# Mutations in a nanobody designed against a GerMN domain-containing protein

The target is a GerMN domain-containing protein from Actinomadura.

Target sequence: MTGRDELADREHPPNTLYLVREGRLVPVRRPGVEDDRLLVFRQLRSGPTEEERNRGMTSAVPEALKVGFDEAGVRVDASGERPLPRPALAQLACTVTTLPGVKGIEVADGTPDPPAYTCADFPDLR

Starting nanobody, numbered sequentially along the chain: QVQLQESGGGLVQAGGSLRLSCAASGTIFDNYNMGWYRQAPGKERELVAGITVLGGTYYADSVKSRFTISRDNAKNTVYLQMNSLKPEDTAVYYCAARYRTERDSYYWGQGTQVTVSS

Here is the predicted structure of the unmutated complex.
């Protein structure tokens, strides 16, 4: 055991996010940073690491996706050119359950009151 | 099979307040985004306020800061608190429900008249 690895692990608890493998959501761990609740979404947008990809993991979340927090929780900006695919919605909705107090996502897709999703909406992918 | 019943409309002087209520039945209310729309004579129906199942609220610019939408899931009821009413707020107000993941399918109430006199 090295002191540097132990200190980094202790100071920055890992983030958990959901990728896809064999058509199902699987949790993966990434390094965390204190006071940056949006880091897990940047990690999700980056997609699988080479190691994760070698284990068959994929991601449907677009690299350009914008995610923010508001009074309702996590707001996903999907006003771009294409609707988010169902696996991307599932990855996002289930990843937010790893954040304290966050129950779901609102998807800003050009409607006046955005649709809302929770991890429970995707039993077929769990 | 969502049934919506509005109440609380009436005649009020400018500067006054009203509170609209909308009771929902026939479903699990917790799965519906709720909203209030209004329609004045000769005008198109417009969004006044909306509240999602996650608690996000949305307001038309013309009513922002004066109106407050809220919901009580235990009573299957959505409310619209309307303060500082103006004659241009005169309209029929409709309660609306949309299943949380839908975009375009709304259930509507019968409407309640709000009349603001100068």
């Amino acid at each position: 055991m090295t002191g540097r690895d132990e200190l980094a692990d202790r100071e920055h608890p890992p983030n958990t996010l959901y990728l896809v493998r064999e058509g199902r959501l699987v949790p993966v761990r990434r390094p965390g940073v204190e006071d940056d609740r949006l880091l897990v979404f940047r990690q999700l947008r980056s997609g699988p690491t080479e190691e994760e990809r070698n284990r068959g993991m994929t991601s449907a979340v677009p690299e350009a996706l914008k995610v923010g927090f508001d009074e309702a929780g996590v707001r996903v900006d999907a006003s771009g050119e294409r609707p988010l695919p169902r696996p991307a919605l599932a990855q996002l909705a289930c990843t937010v359950t790893t954040l304290p107090g966050v129950k779901g996502i609102e998807v800003a897709d050009g409607t006046p009151d955005p649709p809302a999703y929770t991890c429970a909406d995707f039993p077929d992918l769990r | 099979q969502v049934q919506l019943q509005e109440s609380g409309g009436g005649l009020v002087q400018a500067g006054g307040s009203l509170r609209l209520s909308c009771a929902a039945s026939g479903t699990i209310f917790d799965n519906y985004n709720m909203g209030w729309y209004r329609q004045a004579p000769g005008k198109e129906r417009e969004l006044v306020a909306g509240i999602t199942v996650l608690g996000g609220t949305y307001y038309a610019d013309s009513v922002k800061s004066r109106f407050t939408i809220s919901r009580d899931n235990a009573k299957n009821t959505v409310y619209l608190q309307m303060n500082s009413l103006k004659p241009e707020d005169t309209a029929v107000y409709y309660c609306a429900a949309r299943y949380r993941t839908e975009r375009d399918s709304y259930y509507w109430g019968q409407g309640t008249q709000v009349t603001v006199s100068s």

All structures and outcomes described here are computed predictions, and none has been checked by experiment.

1. The variant carrying R98A and R103H ranks worse than its parent, the starting nanobody. Both mutations remove a long, positively charged side chain from the binder's CDR3, leaving a methyl group at one position and a mostly neutral ring at the other. Neither design can be placed on the target with confidence, so no particular contact accounts for the decline.

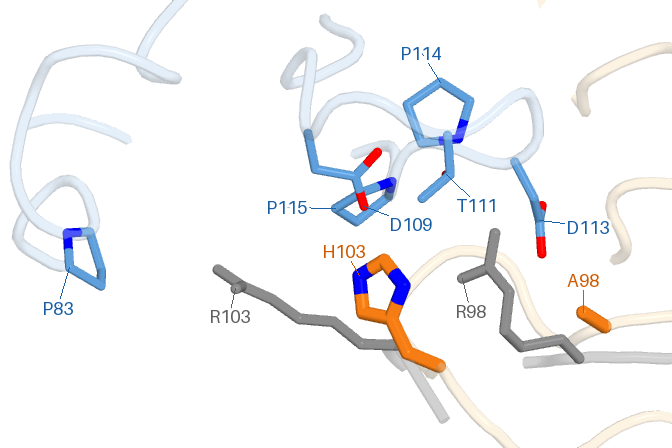
R98A and R103H near target Asp109, Asp113, Pro114 and Pro115, with old side chains in gray, new ones in orange and target residues in blue. These views use one predicted model apiece and draw its polar contacts as dashes; the text counts only contacts that most of the models share.

2. N33L, in CDR1, also ranks worse. Leucine is close to asparagine in size but lacks its hydrogen-bonding amide, which may mean that this binder position needs a polar group. With the binding mode uncertain both before and after, contacts cannot confirm this.

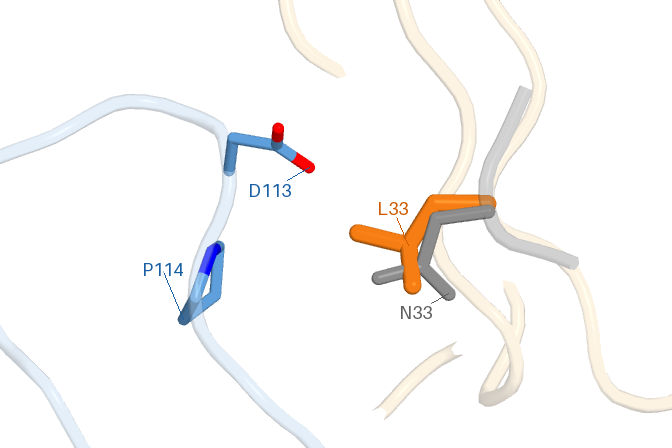
N33L beside target Asp113 and Pro114.

3. With V53S, in CDR2, the design ranks better. The nanobody now settles into a defined position, where its Ser53 just grazes target Ala116. So light a contact hardly explains the gain; a small polar side chain may simply suit this loop better than a branched hydrophobic one. This variant becomes the parent.

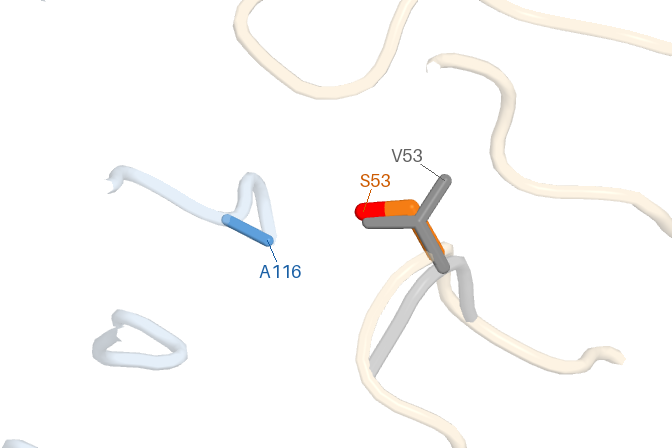
V53S next to target Ala116.

4. Combining G56I and Y58M gives a variant that ranks far worse. In the parent, the backbone of binder Gly56 hydrogen-bonds to target Glu106, while binder Tyr58 hydrogen-bonds to target Arg75 and Glu106 and lies against Arg75 and Pro114. The variant has no reliable placement. Methionine offers neither the ring nor the hydroxyl of tyrosine, and isoleucine restricts a backbone that glycine left flexible, so either could be responsible.

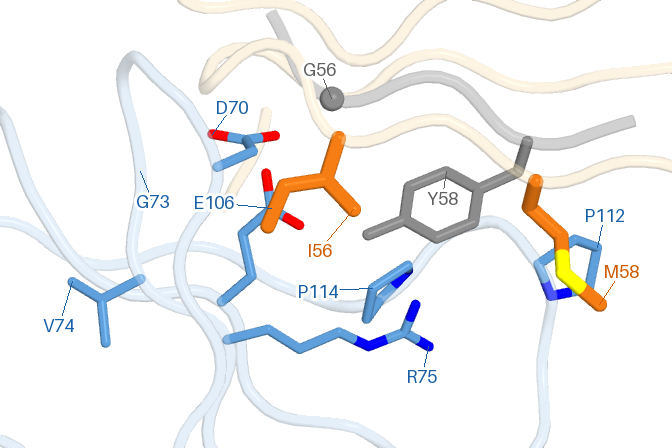
G56I and Y58M among target Asp70, Arg75, Glu106, Pro112 and Pro114.

5. T101Y alone ranks far worse. The parent's Thr101, in CDR3, rests against target Tyr117, and with tyrosine in its place the model no longer finds a convincing complex. The likeliest reading is that the space beside the target's ring accommodates a compact side chain but not a second aromatic group.

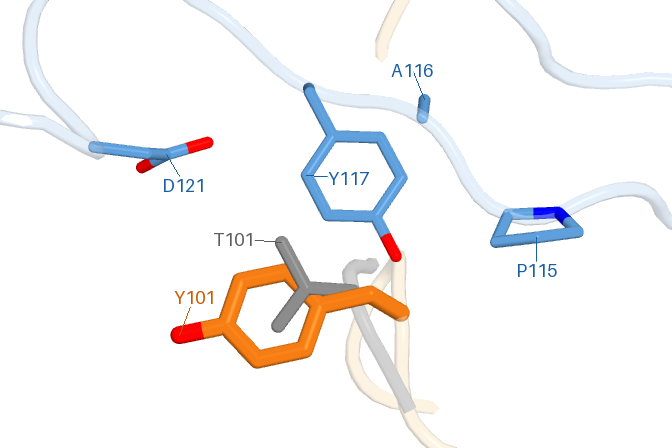
T101Y with target Pro115, Ala116, Tyr117 and Asp121.

6. The pair N33Q and Y106P ranks worse. Binder Asn33 hydrogen-bonds to target Asp113 and to the backbone of Pro114, whereas binder Tyr106 only brushes Asp113. After the mutations, the binding mode is unresolved. Glutamine keeps the amide but carries it one carbon farther out, perhaps overshooting its partners, and proline could distort CDR3; the two effects cannot be separated.

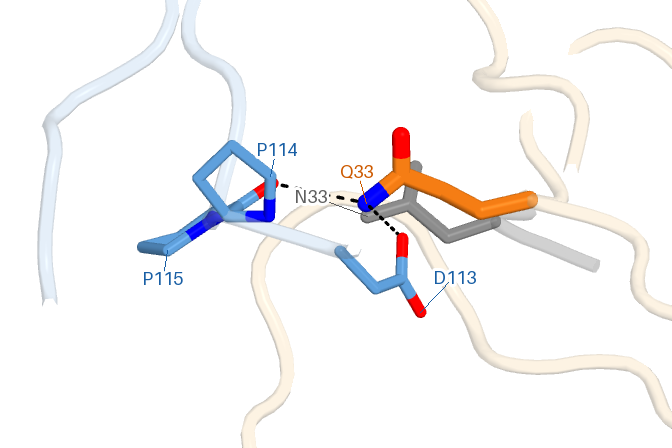
N33Q near target Asp113, Pro114 and Pro115.

7. G55A together with R98F ranks far worse. The parent's Gly55 makes only glancing contact with target Ala72 and Glu106, but its Arg98 forms a salt bridge with target Asp113 and a hydrogen bond to that residue's backbone. Phenylalanine can supply neither, and the variant cannot be positioned reliably. Loss of the charge pair is a plausible cause, although the added methyl group in CDR2 may contribute.

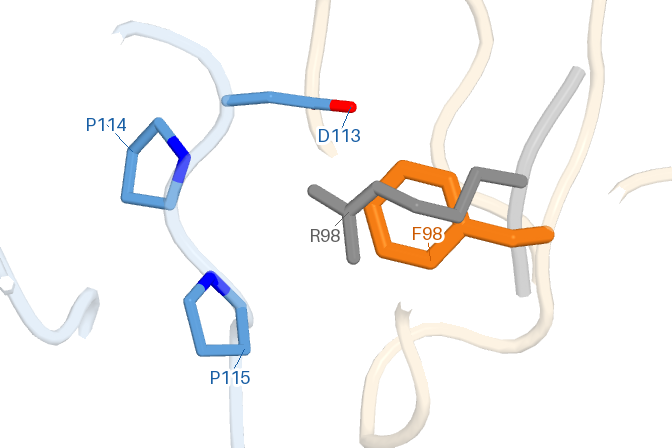
R98F facing target Asp113, Pro114 and Pro115.

8. Introducing T52P and G56P into CDR2 makes the design rank far better. Binder Thr52 had hydrogen-bonded to target Glu106 and pressed against Glu106 and Pro114; Pro52 merely skims Asp113. At position 56, the backbone hydrogen bond to Glu106 gives way to light contact with target Asp70, Ala72 and Glu106. Elsewhere, binder Asn33 closes against Asp113 but loses its bond to the Pro114 backbone, and binder Leu47 and Leu54 part from target Pro112 and Ile105, respectively. These changes, mostly losses, do not explain the gain. One or both prolines may favor a loop shape that seats the nanobody better. Both mutations pass into the new parent.

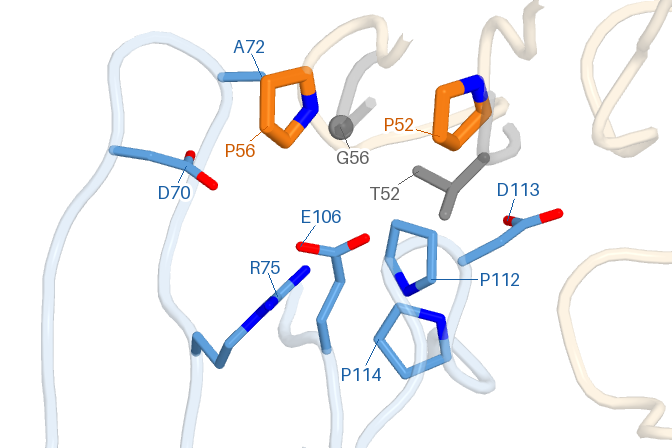
T52P and G56P with target Asp70, Ala72, Glu106, Asp113 and Pro114.

9. A variant with P56K and T101A ranks about level with the parent, which is retained. Binder Lys56 lies against target Ala72, which proline had only grazed, and Ala101 preserves threonine's contact with target Tyr117. Unless the two mutations offset each other, position 56 does not require proline, and a methyl group is enough at position 101.

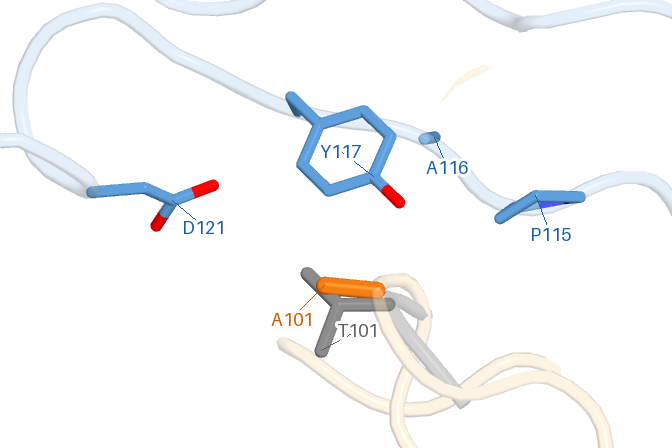
T101A beside target Pro115, Ala116, Tyr117 and Asp121.

10. When G55D is paired with R103F, the result ranks far worse. Binder Arg103 had formed a salt bridge with target Asp109 and leaned on Pro115, and Gly55 had sat at the fringe of target Ala72 and Glu106. No dependable complex is predicted for the variant. The mutations remove a positive charge and add a negative one opposite an acidic surface, so a lost salt bridge and repulsion from Glu106 are both candidate causes.

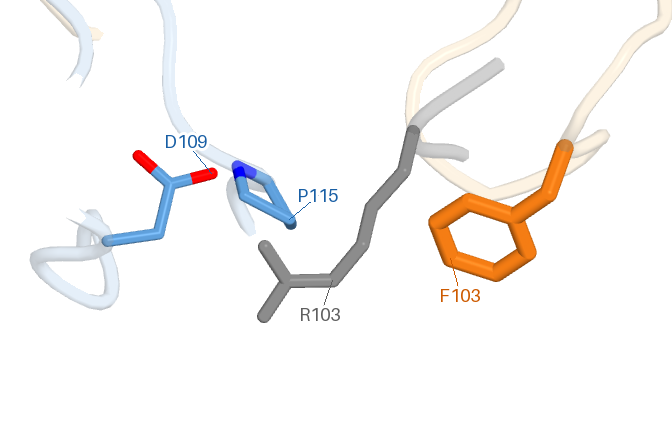
R103F near target Asp109 and Pro115, with the variant superimposed on the parent's pose.

11. Y58L with T101S ranks far worse. The parent's Tyr58 now lies across target Pro112 and Asp113 and hydrogen-bonds to Asp113; leucine keeps only the Pro112 contact. Binder Ser101 still meets target Tyr117, but neighboring Arg100 trades a hydrogen bond to the backbone of target Ala116 for simple packing. Since alanine appeared acceptable at position 101, suspicion falls more on the loss of the aromatic ring, though serine is not cleared.

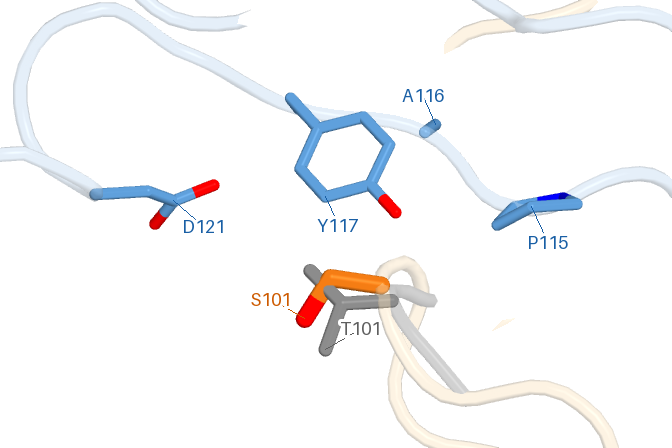
T101S with target Pro115, Ala116, Tyr117 and Asp121.

12. The double mutation L54I and R100V ranks far worse. In the parent, binder Leu54 sits against target Ala116, and binder Arg100 hydrogen-bonds to the Ala116 backbone, partly through its own main chain, while forming a salt bridge with target Asp121. The variant's position on the target is uncertain. Valine has neither the reach nor the charge for that bridge, and isoleucine branches closer to the backbone than leucine, so both mutations may disturb the fit around Ala116.

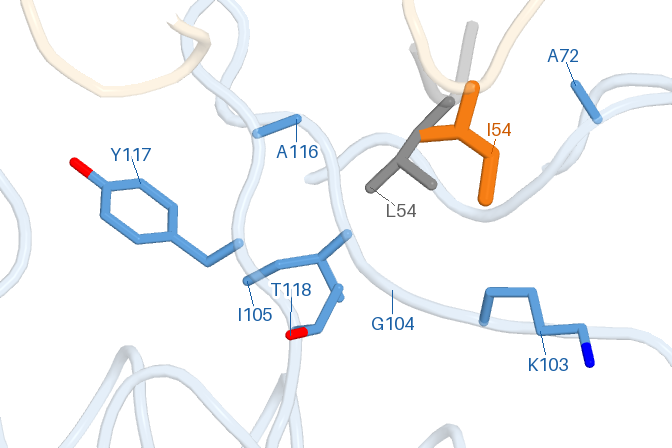
L54I near target Gly104, Ile105, Ala116 and Thr118, with the variant overlaid on the parent's pose.

13. P52K leaves the ranking essentially unchanged. Where proline only skimmed target Asp113, binder Lys52 packs against Glu106 and Asp113, forms a salt bridge with Glu106 and hydrogen-bonds to the Pro112 backbone. Binder Pro56 also settles against target Ala72, and Arg98 gains a hydrogen bond to the backbone of target Pro114. However, the lysine comes close to the like charge of target Arg75, and binder Leu54 loses Ala116. Gains and costs appear to cancel, and the parent keeps Pro52.

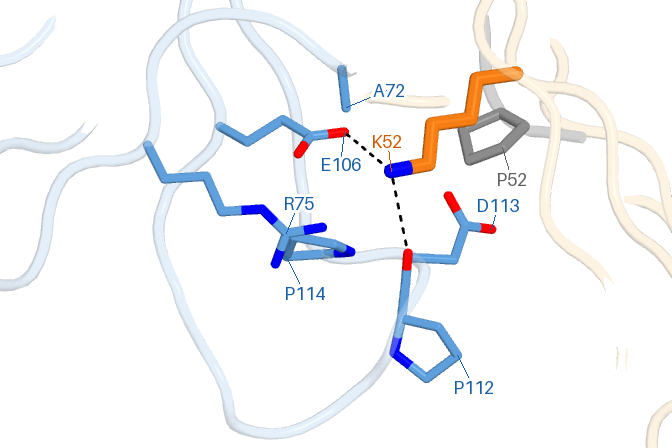
P52K among target Arg75, Glu106, Pro112 and Asp113.

14. Y58W ranks about the same as the parent and is not adopted. Tryptophan stays against target Pro112 but gives up tyrosine's packing and hydrogen bond with Asp113. Meanwhile, binder Arg98 gains a hydrogen bond to the backbone of target Pro114, and binder Arg103 leaves Pro115. Set beside the methionine and leucine variants, this suggests that an aromatic ring matters more at position 58 than the hydroxyl does.

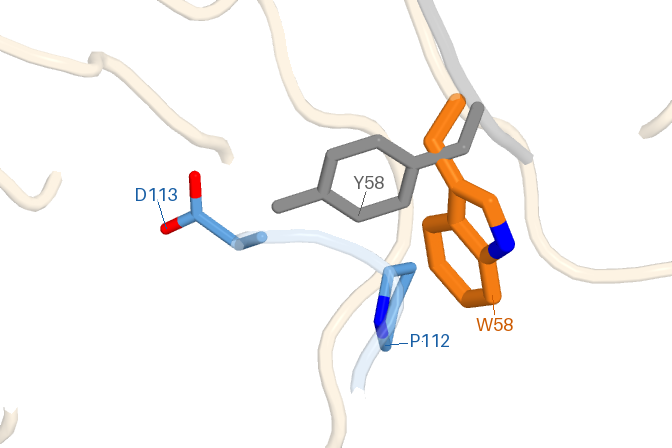
Y58W beside target Pro112 and Asp113.

15. Made together, L54I and R98M rank far worse. The parent's Leu54 contacts target Ala116, and its Arg98 holds target Asp113 by a salt bridge and a backbone hydrogen bond; the variant lacks a well-defined binding mode. Methionine retains much of arginine's length without its charge, which is consistent with a need for a cation here. Yet L54I has now appeared in both this decline and that of variant 12, so it remains an equally open explanation.

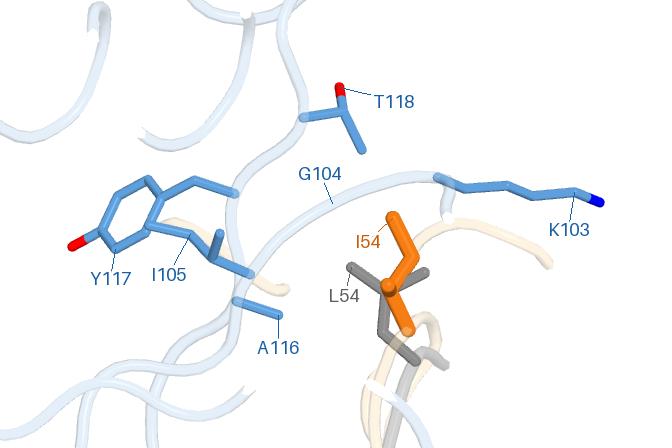
L54I with target Lys103, Gly104, Ile105, Ala116 and Thr118.

16. On its own, G55A ranks worse. Binder Ala55 packs against target Ala72, which glycine only brushed along with Glu106, and binder Pro56 does likewise, but Leu54 loses its contact with target Ala116. The methyl group, or the backbone restriction that comes with it, seems to shift CDR2 toward Ala72 at Leu54's expense. Lys52 brought a similar shift without penalty, however, so the value of glycine may lie in its flexibility as well.

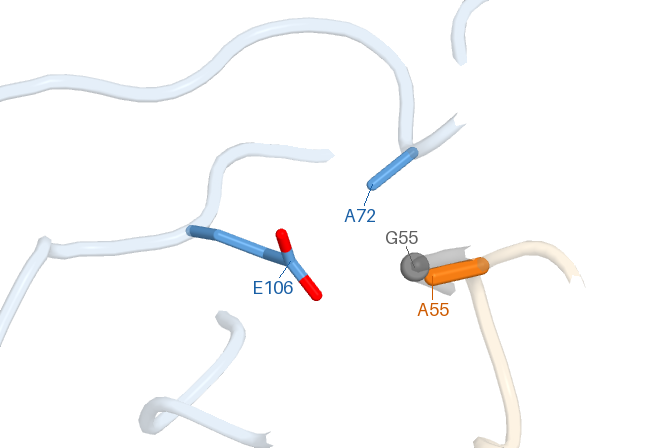
G55A next to target Ala72 and Glu106.

17. The variant with P56G and S105N ranks better. Restoring glycine replaces proline's light contacts with target Asp70, Ala72 and Glu106 by an equally light one with Glu71, while binder position 105 has no persistent partner as either serine or asparagine. Binder Arg98 gains a hydrogen bond to the backbone of target Pro114, and binder Arg103 releases Pro115. The same exchange accompanied Y58W without benefit, so the contacts leave the gain unexplained; glycine may let CDR2 relax around Pro52. This variant becomes the parent.

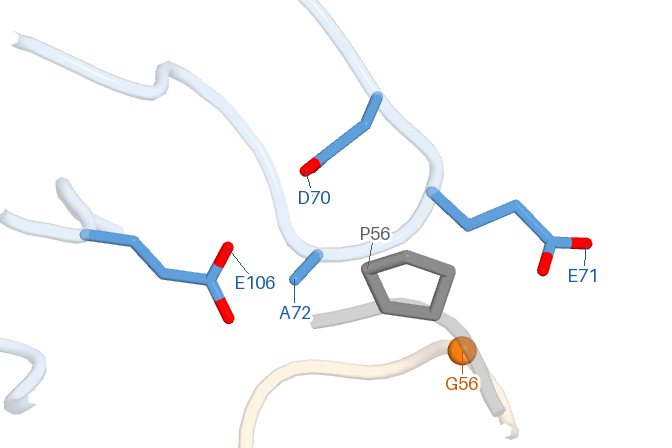
P56G near target Asp70, Glu71, Ala72 and Glu106.

18. N105S combined with Y106R makes no appreciable difference to the ranking, and the parent stands. Binder position 105 again has no lasting contact, and binder Arg106, like the tyrosine before it, only grazes target Asp113 and forms no salt bridge. The apparently harmless return to serine hints that P56G drove the previous gain, although Y106R could be masking a loss.

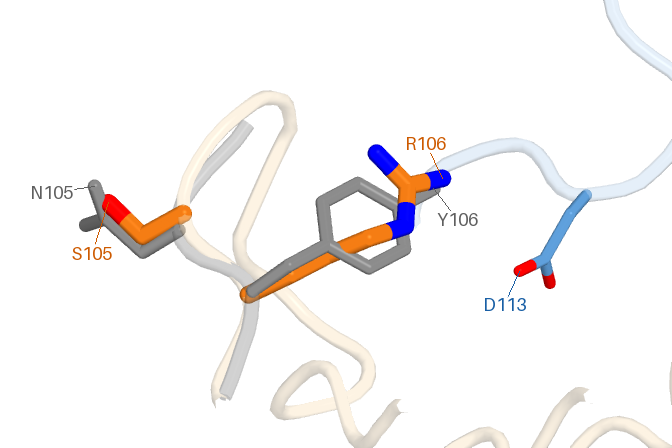
N105S and Y106R with target Asp113.

The best design overall is variant 17, which ranks far better than the starting nanobody and has a confidently predicted interface. It differs from the start by T52P, V53S and S105N, with position 56 back at glycine.

Final sequence: QVQLQESGGGLVQAGGSLRLSCAASGTIFDNYNMGWYRQAPGKERELVAGIPSLGGTYYADSVKSRFTISRDNAKNTVYLQMNSLKPEDTAVYYCAARYRTERDNYYWGQGTQVTVSS

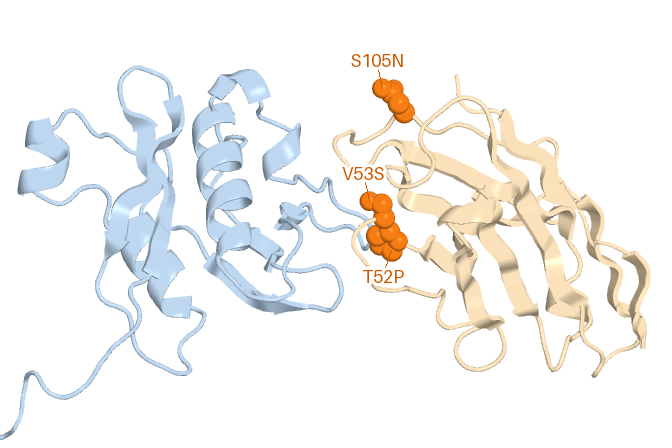
The whole final complex, with the target in pale blue, the binder in pale orange and the side chains that differ from the start as orange spheres.

The predictions favor a binder that follows the target's acidic, proline-rich loop from Asp109 to Thr118 and reaches the helical Asp121 beyond it. The CDR3 arginines supply complementary charge: Arg98 pairs with target Asp113 and hydrogen-bonds to the backbone of Asp113 and Pro114, Arg100 binds Asp121 and the Ala116 backbone, and Arg103 pairs with Asp109. Every variant replacing one of them ranks worse, though always with a second mutation present. Extra positive charge at binder positions 52, 56 or 106 brings no evident gain.

Around these charges, the models favor a short amide at binder position 33 to hydrogen-bond with Asp113, an aromatic ring at 58 over Pro112, and a compact side chain at 101 against Tyr117. Binder Leu54, which lies against target Gly104, Ala116 and Thr118, is safest left as it is. The rest of CDR2 does best with Pro52, Ser53, Gly55 and Gly56, apparently for loop shape more than direct contact. The predictions argue against neutralizing the arginines, putting a bulky ring at 101, using an aliphatic residue at 33 or 58, or adding a side chain at 55, even one that makes a new contact.